Researcher: The target is a DNA-binding response regulator of the OmpR family, from Rhizorhapis: MRVAIADQDLQTAGRLKQFVEEMGHNAIVFTSGGQLITQLQRDVFDLLILGWRLSDRTGLEVLRSTTSNIPTAPLILMVNDSGNNEDAAAALHGGADDYVVLPVDSEILHARIAALLRRSGGKDLPANAPQRFGPYYFDPKQSCVEMNDQKVVLTAKEFALAMLFFRNAERALSRPYLSQIIWNKIAGLPSRTLDMHVSRIRSKLRLGPENGFRIVTIFGYGYRLERCGEETRRP

The starting design is a 78-residue minibinder: SEDDEALEARIEALEAELAEIFRERRALKAYLRKGGSNDPEAWREYQALFVEYQRLQRELLALEMEQARRRQERARAQ

This is the structural model for those sequences.
């Protein structure tokens, strides 16, 4: 999972980053609301942990911005070091998914973050569990996909990328998101590496209307796996 | 034991209820933000679901901590 942490206080952000990383997730810290909003327009995060104050604006101002002009909005946990009821109500009305007053017991904070991350994917299956998506049966133990009674052998990266797309059907995934999740690279993955893997997956799995799924390119952003092949209702 | 099975069953039931409430809250949030903002009954339901979600999350955490405690006691008894 990728987590954005936004707070003007670097000590608070640093503790939150450590919590998230100890849970086995990737964390990126922002102190500026403007930088965060710009990044959300070009990247994907599964969770945003949003402080009440940032260097250039309030957390509430950022919260309002996350509901527009962002292709894939994260779940939002707001954190506040002031525990008044007006602030909690404002966060809920602004669209936060959960709200926590700091300081809080680390076990409670872990449970809140874990619950949101568990619910953000909409999947309760283990990462290595076999799964079926339409005509495709994914077997992680063998790094293969079975379709039409034939095994399609994929490289480890091809399999991981395909599984990621199918588990996130209809969700736009940015190039940085795909690079970090599949190749564990925050920066430095050549663009052609990702594009070649997508092309190989399209070809090897014969993605298209006949099989009910396609991967579309979102120019300047990344890719999205879409269901297709049924009689399309116009929008 | 039967007590351990009852605890696990309660944890599973709470998790399912929390997941349902989470989905309902997100659907109401979407409705309220698109054009339902003048619907005071929907706002009251949204707030009520948030309060219930928080209450059930606290209960779930307490049960999960109790389950972990029982496992530690059994591990030491071996």
């Amino acid at each position: 999972m990728r987590v954005a942490i936004a707070d003007q206080d670097l000590q608070t952000a640093g503790r939150l980053k450590q919590f998230v990383e100890e849970m086995g997730h990737n964390a990126i810290v922002f102190t500026s609301g403007g930088q965060l909003i710009t990044q959300l327009q070009r990247d994907v995060f599964d969770l945003l942990i949003l402080g009440w104050r940032l260097s250039d604006r309030t957390g509430l101002e950022v919260l309002r911005s996350t509901t527009s002009n962002i292709p894939t909005a994260p779940l939002i946990l707001m954190v506040n070091d002031s525990g008044n009821n007006e602030d909690a109500a404002a966060a809920l009305h602004g669209g936060a998914d959960d709200y926590v007053v700091l300081p809080v017991d680390s076990e409670i904070l872990h449970a809140r973050i874990a619950a949101l991350l568990r619910r953000s994917g909409g999947k309760d299956l283990p990462a290595n569990a076999p799964q079926r998506f339409g005509p495709y049966y994914f077997d992680p133990k063998q790094s293969c996909v079975e379709m039409n009674d034939q095994k399609v052998v994929l490289t480890a990266k091809e399999f991981a990328l395909a599984m990621l797309f199918f588990r996130n059907a209809e969700r736009a995934l940015s190039r940085p998101y795909l690079s970090q999740i599949i190749w564990n690279k925050i920066a430095g993955l050549p663009s052609r590496t990702l594009d070649m893997h997508v092309s190989r997956i399209r070809s090897k799995l014969r993605l298209g209307p006949e099989n009910g799924f396609r991967i579309v390119t979102i120019f300047g952003y990344g890719y999205r796996l879409e269901r297709c092949g049924e009689e399309t209702r116009r929008p | 034991s039967e007590d351990d099975e009852a605890l696990e069953a309660r944890i599973e039931a709470l998790e399912a209820e929390l997941a349902e409430i989470f989905r309902e809250r997100r659907a109401l949030k979407a409705y309220l933000r698109k054009g339902g903002s003048n619907d005071p009954e929907a706002w009251r339901e949204y707030q009520a679901l948030f309060v219930e979600y928080q209450r059930l999350q606290r209960e779930l955490l307490a049960l999960e901590m109790e389950q972990a405690r029982r496992r530690q006691e059994r591990a030491r008894a071996q």

Where do they meet?

Modeller: The binder's two helices cover a site that includes hydrophobic target residues Leu75, Leu92 and Ile108, acidic Asp97 and Asp98, and basic Arg112, Arg118 and Arg119. Every structure and outcome here reflects a prediction of that interface, not a measurement.

Researcher: Each mutant of the binder is built on and compared with the incumbent, the best design so far. What about Ala19 to Trp with Tyr53 to Val?

Modeller: The pair is predicted to be harmful. Ala19, on the first helix, grazes target Arg119, while Tyr53, on the second, packs against and hydrogen-bonds to it. The mutant cannot be placed reliably, so crowding by tryptophan and loss of the tyrosine contacts are only possible explanations.

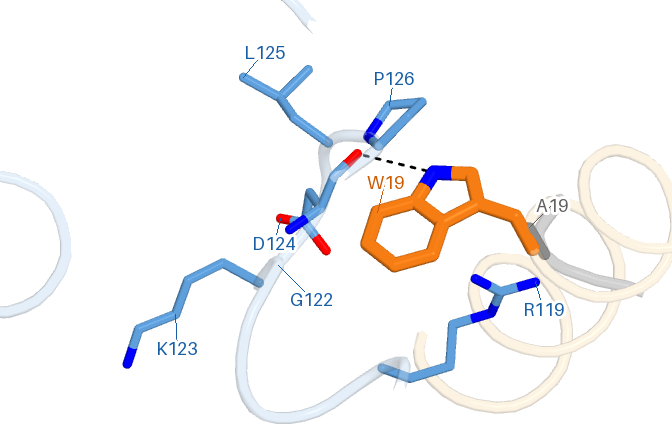
Ala19 to Trp near target Arg119 and Asp124, with the old side chain gray, the new one orange and target residues blue. Here and below, any dashes link polar atoms that lie close in one sampled model; the discussion ignores those that don't recur across predictions.

Researcher: And Arg26 to Glu?

Modeller: It ranks worse. Arg26 rests on target Leu75 and forms a salt bridge with Asp97. Glutamate would presumably repel that aspartate, though the mutant's placement is uncertain.

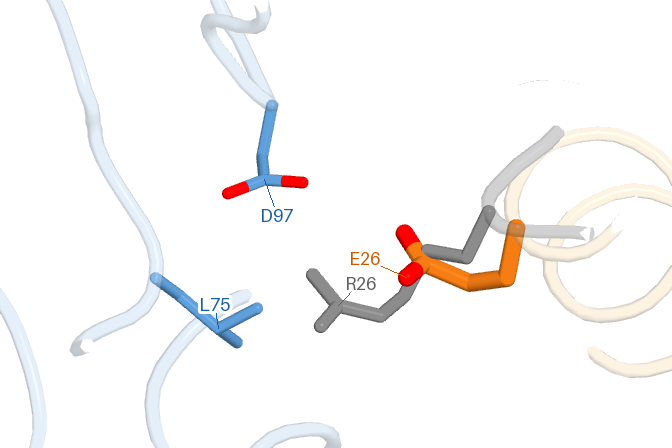
Arg26 to Glu, laid onto the earlier design's pose, beside target Leu75 and Asp97.

Researcher: Phe22 to Leu with Met65 to Phe?

Modeller: That is a predicted loss. Phe22 nestles against target Leu75, Leu116 and Arg119, whereas Met65 only brushes target Glu107. Leucine may fill the ring's space poorly, but no dependable arrangement emerges, and either substitution could be responsible.

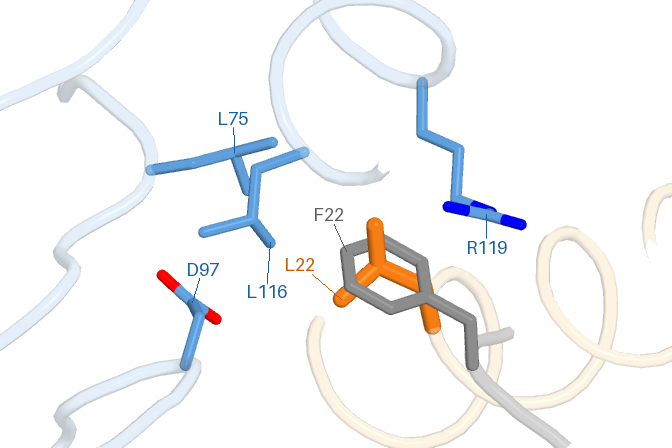
Phe22 to Leu among target Leu75, Asp97, Leu116 and Arg119.

Researcher: Arg25 to Lys with Leu61 to Val?

Modeller: They are predicted to be harmless, without displacing the starting design. Lysine keeps arginine's hydrogen bond to the backbone of target Asp97, and valine still meets target Ile108 and Ala111. Binder Glu64 gains a salt bridge to target Arg118, with no net benefit.

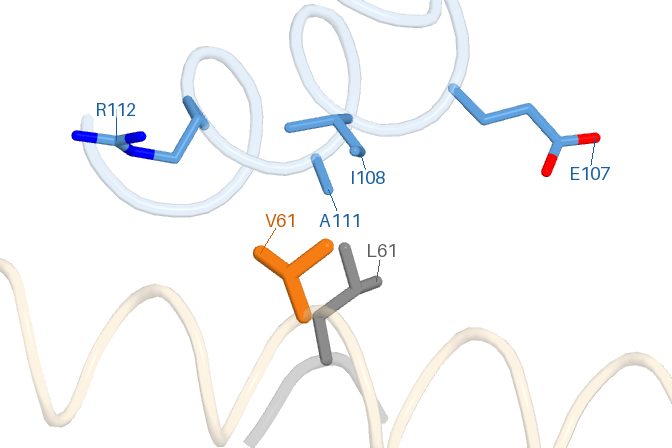
Leu61 to Val beside target Ile108 and Ala111.

Researcher: What about Glu15 to Asp with Leu61 to Phe?

Modeller: This mutant comes out ahead in the prediction and becomes the incumbent. Asp15 preserves the salt bridges to target Arg118 and Arg119, despite nearing the like charge of Asp124. Phe61 reaches target Glu107 as well as Ile108 and Ala111, while Tyr53 lets go of target Arg119. The ring's broader coverage may help, but its effect is not isolated.

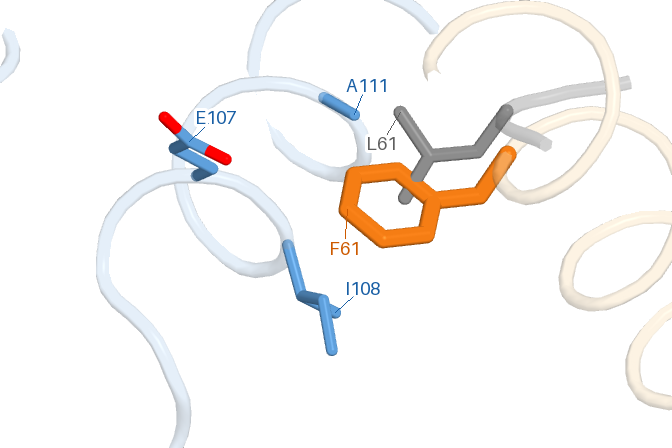
Leu61 to Phe beside target Glu107, Ile108 and Ala111.

Researcher: Arg33 to Tyr?

Modeller: It ranks about level and is not kept. In the incumbent, Arg33, at the end of the first helix, hydrogen-bonds to the target backbone at His93 and Gly94. Tyrosine retains the His93 bond and leans on target Thr67, apparently an even trade.

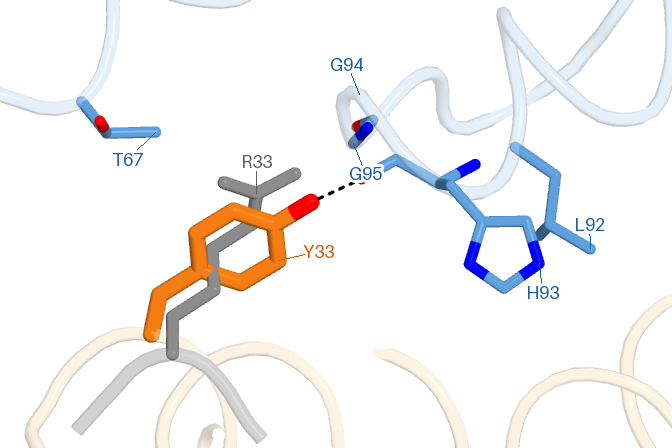
Arg33 to Tyr near target Thr67, His93 and Gly94.

Researcher: Arg25 to Lys with Gln47 to Glu?

Modeller: The prediction is essentially unchanged, so the incumbent stays. Lysine again preserves the bond to target Asp97's backbone. Position 47 exchanges packing against target Leu92 for a hydrogen bond to His93.

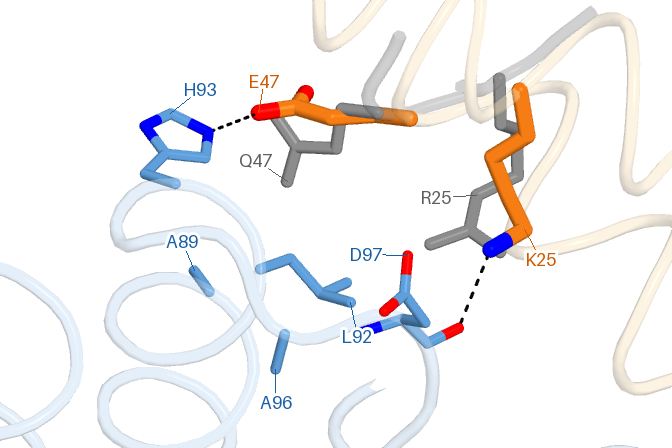
Gln47 to Glu and Arg25 to Lys near target Leu92, His93 and Asp97.

Researcher: Arg33 to Phe with Phe50 to Tyr?

Modeller: A predicted gain, and both carry forward. Phe33 replaces backbone hydrogen bonds with packing against target Thr67, Gly94 and Gly95; glycines leave room for a ring to approach closely. Tyr50 stays against target Leu92, adds packing on Asp98, and hydrogen-bonds to Asp98 and the Tyr99 backbone. Either could supply the benefit, which comes despite binder Tyr46 and Gln47 losing their packing against target Leu92.

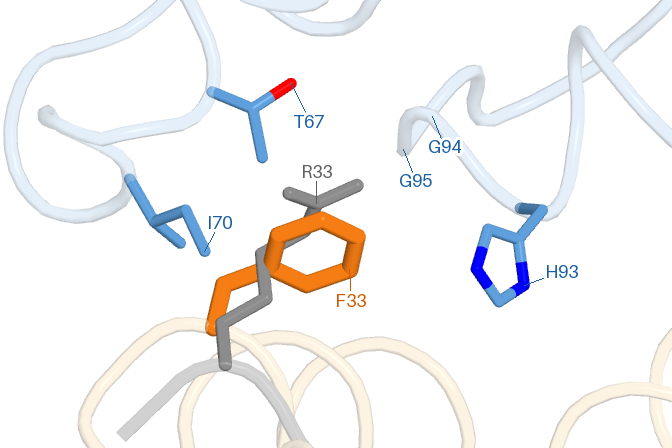
Arg33 to Phe beside target Thr67, Gly94 and Gly95.

Researcher: How does Arg23 to Asp fare?

Modeller: It is expected to help and joins the incumbent. Arg23 only skims target Asp124, aspartate has no lasting partner, and binder Gln54 loses its hydrogen bond to target Arg112. These contacts do not explain the gain.

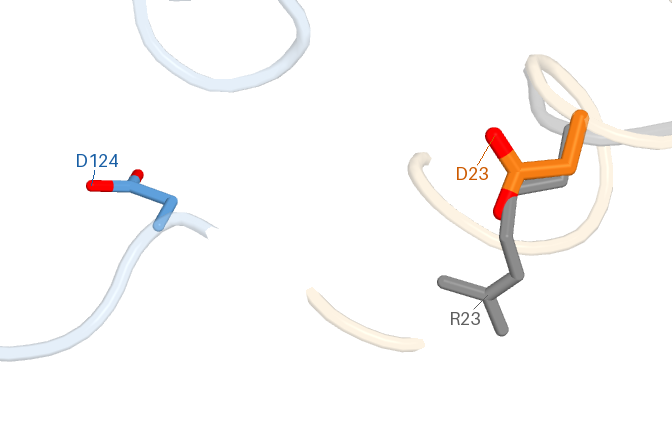
Arg23 to Asp near target Asp124.

Researcher: Arg25 to Ala with Glu64 to Arg?

Modeller: That is a large predicted loss. Arg25 by now only brushes target Leu92, Ala96 and Asp97, and alanine gives up even that. Glu64 lies at the edge of target Arg118, where arginine brings like charges together. Repulsion is plausible, but cannot be separated from the loss of Arg25.

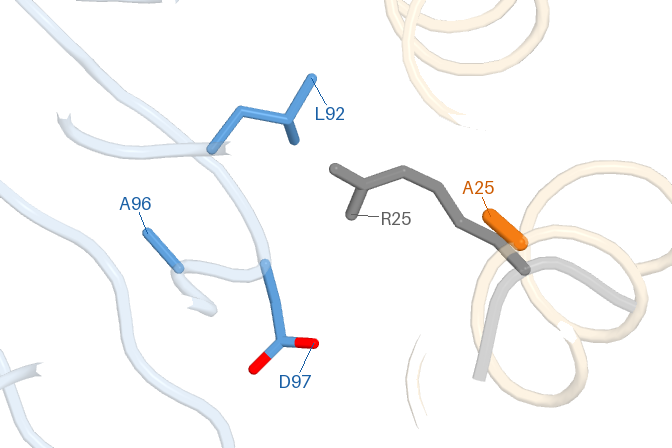
Arg25 to Ala near target Leu92, Ala96 and Asp97.

Researcher: Leu18 to Ala with Gln72 to Arg?

Modeller: The mutant ranks better and takes over as incumbent. Position 18 grazes target Arg119 before and after, and position 72 has no persistent contact. The effect may be indirect: Gln54 gains hydrogen bonds to target Asp98 and Arg112, and binder Gln57 to target Arg119, though Tyr50 loses its bond to the target backbone.

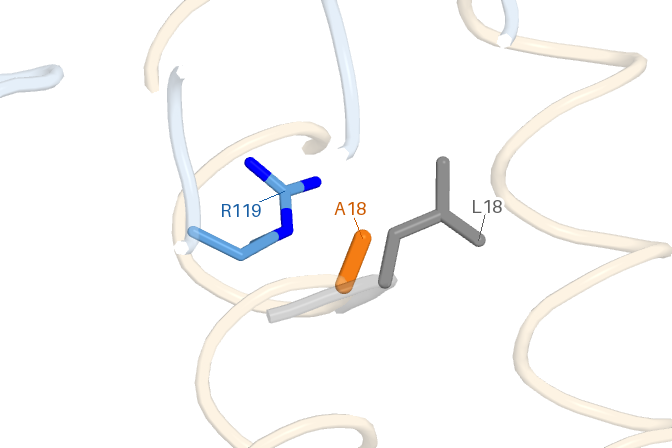
Leu18 to Ala near target Arg119.

Researcher: Glu20 to Ala?

Modeller: It is predicted to be harmless, but is not adopted. Neither side chain engages the target steadily, which fits the lack of change.

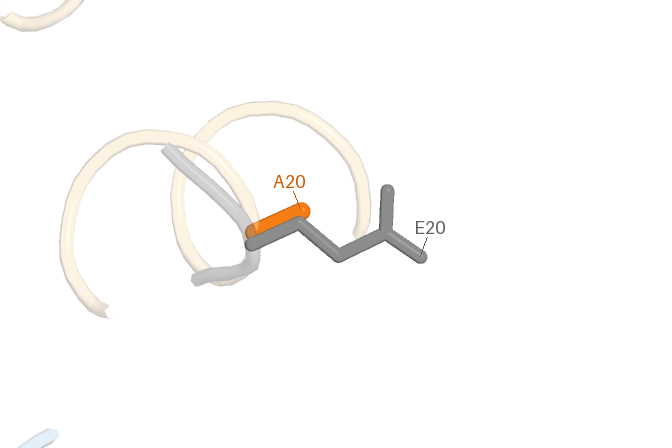
Glu20 to Ala, with no target residue close enough to draw.

Researcher: Ala19 to Thr with Ala30 to Glu?

Modeller: They come out about even, and the incumbent stands. Ala19 now packs against target Arg119, and threonine hydrogen-bonds to it instead. Binder Tyr53 also returns to that arginine, while position 30 stays out of the interface.

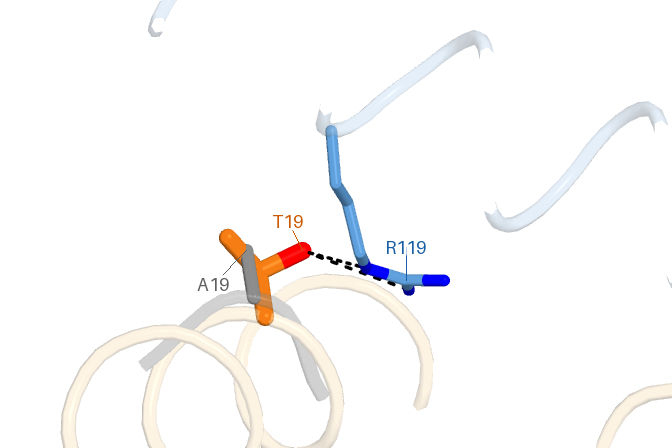
Ala19 to Thr beside target Arg119.

Researcher: Asp15 to Asn with Gln47 to Glu?

Modeller: This pair is expected to hurt. Neutral asparagine turns the salt bridges with target Arg118 and Arg119 into hydrogen bonds. Position 47 hardly reaches target His93 either way, and Glu47 is tolerated in an earlier pairing, so the lost charge is the likelier cause.

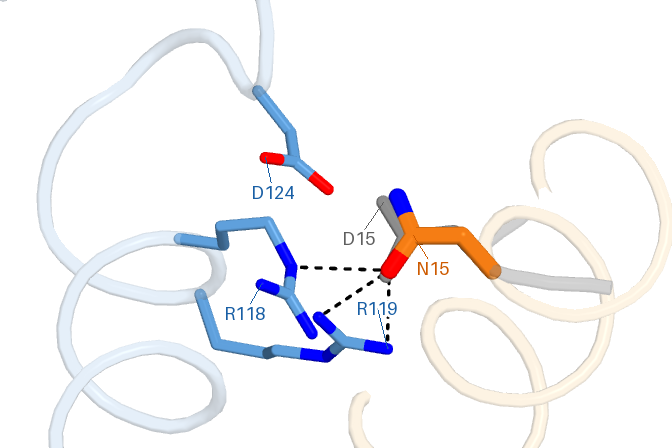
Asp15 to Asn near target Arg118, Arg119 and Asp124.

Researcher: Ala30 to Glu with Lys34 to His?

Modeller: No real gain or loss is predicted, and neither is kept. Position 30 still lacks a partner. In the binder's loop, histidine lightly touches target Thr67 and Ser68, where lysine makes no regular contact.

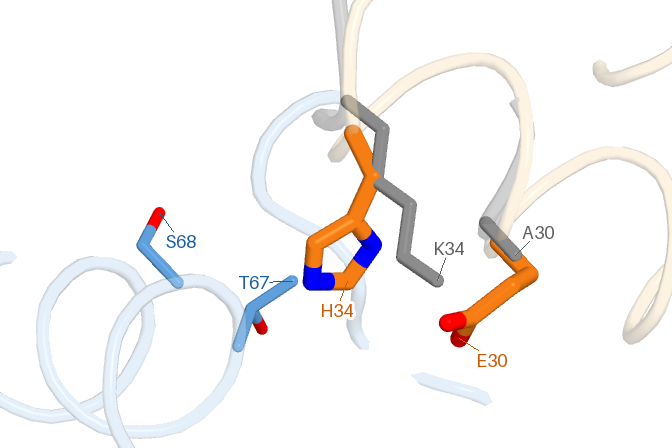
Lys34 to His and Ala30 to Glu, with target Thr67 and Ser68.

Researcher: And Ala19 to Thr with Lys34 to His?

Modeller: That also ranks alongside the incumbent, which remains. Thr19 again swaps packing for a hydrogen bond to target Arg119, Tyr53 bonds there too, and His34 skims target Thr67 and Ser68. Extra hydrogen bonds need not improve a design.

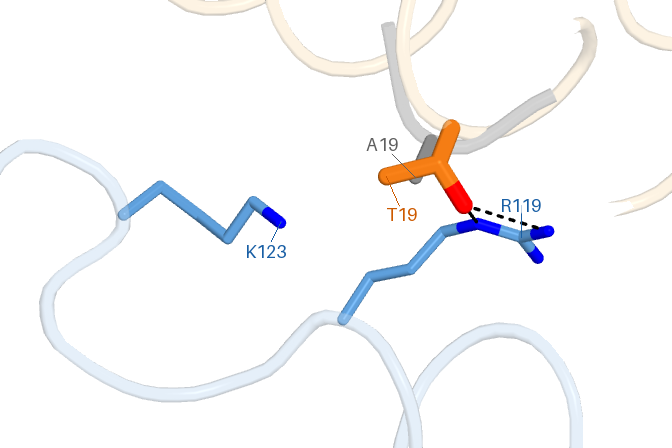
Ala19 to Thr near target Arg119 and Lys123.

Researcher: Asp15 to Ser with Arg26 to Leu?

Modeller: The mutant comes out far behind in the prediction. Serine loses the salt bridges to target Arg118 and Arg119, while leucine retains Arg26's packing on target Leu75. Binder Asp23 picks up target Arg119, but Phe22, Gln57 and Phe61 in the binder shed contacts. As with asparagine, the missing charge at 15 is suspect, although Leu26 may contribute.

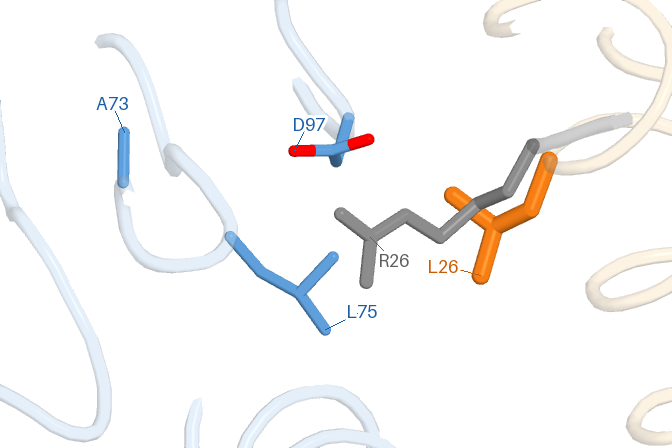
Arg26 to Leu near target Ala73, Leu75 and Asp97.

Researcher: Lys34 to His with Gln54 to Asp?

Modeller: Together they are predicted to be helpful, and both are kept. Asp54 replaces hydrogen bonds to target Asp98 and Arg112 with a salt bridge to Arg112. His34 again grazes target Thr67 and Ser68, and Arg25 gains a bond to target Leu92's backbone. Since the other His34 mutants rank level, the salt bridge is the likelier explanation, despite like charges pairing Asp54 with target Asp98 and binder Arg58 with target Arg112.

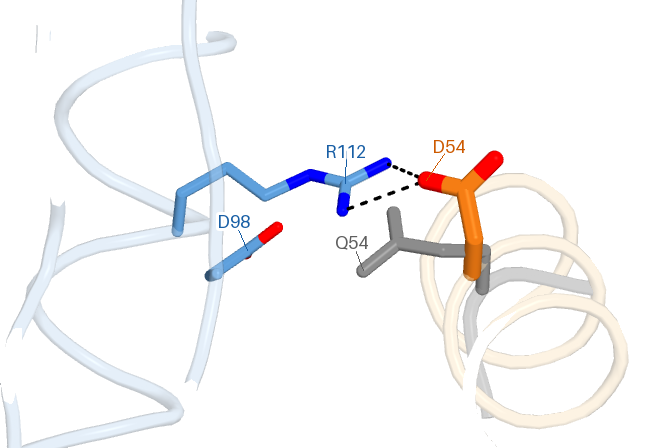
Gln54 to Asp beside target Asp98 and Arg112.

Researcher: Which design is best overall?

Modeller: That last mutant, which ranks far better than the start and has a confidently predicted interface. It carries Asp15, Ala18, Asp23, Phe33, His34, Tyr50, Asp54, Phe61 and Arg72: SEDDEALEARIEALDAEAAEIFDERRALKAYLFHGGSNDPEAWREYQALYVEYDRLQRELFALEMEQARRRRERARAQ

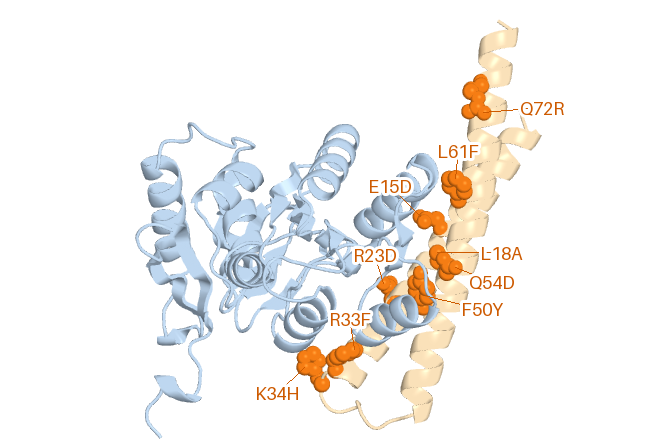
The final complex, with the target pale blue, the binder pale orange and side chains that differ from the start as orange spheres.

Researcher: So what does this target want from a binder?

Modeller: The predictions favor acidic side chains facing its arginines: position 15 at target Arg118 and Arg119, and 54 at Arg112. They favor aromatic packing, with Phe22 on target Leu75 and Leu116, Phe33 over the target's glycines, and Phe61 on target Ile108 and Ala111. Tyr50 combines a ring for target Leu92 with a hydroxyl for Asp98. Basic residues at 25, 26 and 29 suit the region around target Asp97.

The predictions argue against an acid at 26. With less certainty, because the substitutions come in pairs, they also disfavor neutralizing 15, shrinking Phe22, combining a bulky 19 with a small 53, and stripping the side chain from 25 while placing a positive charge at 64, beside target Arg118.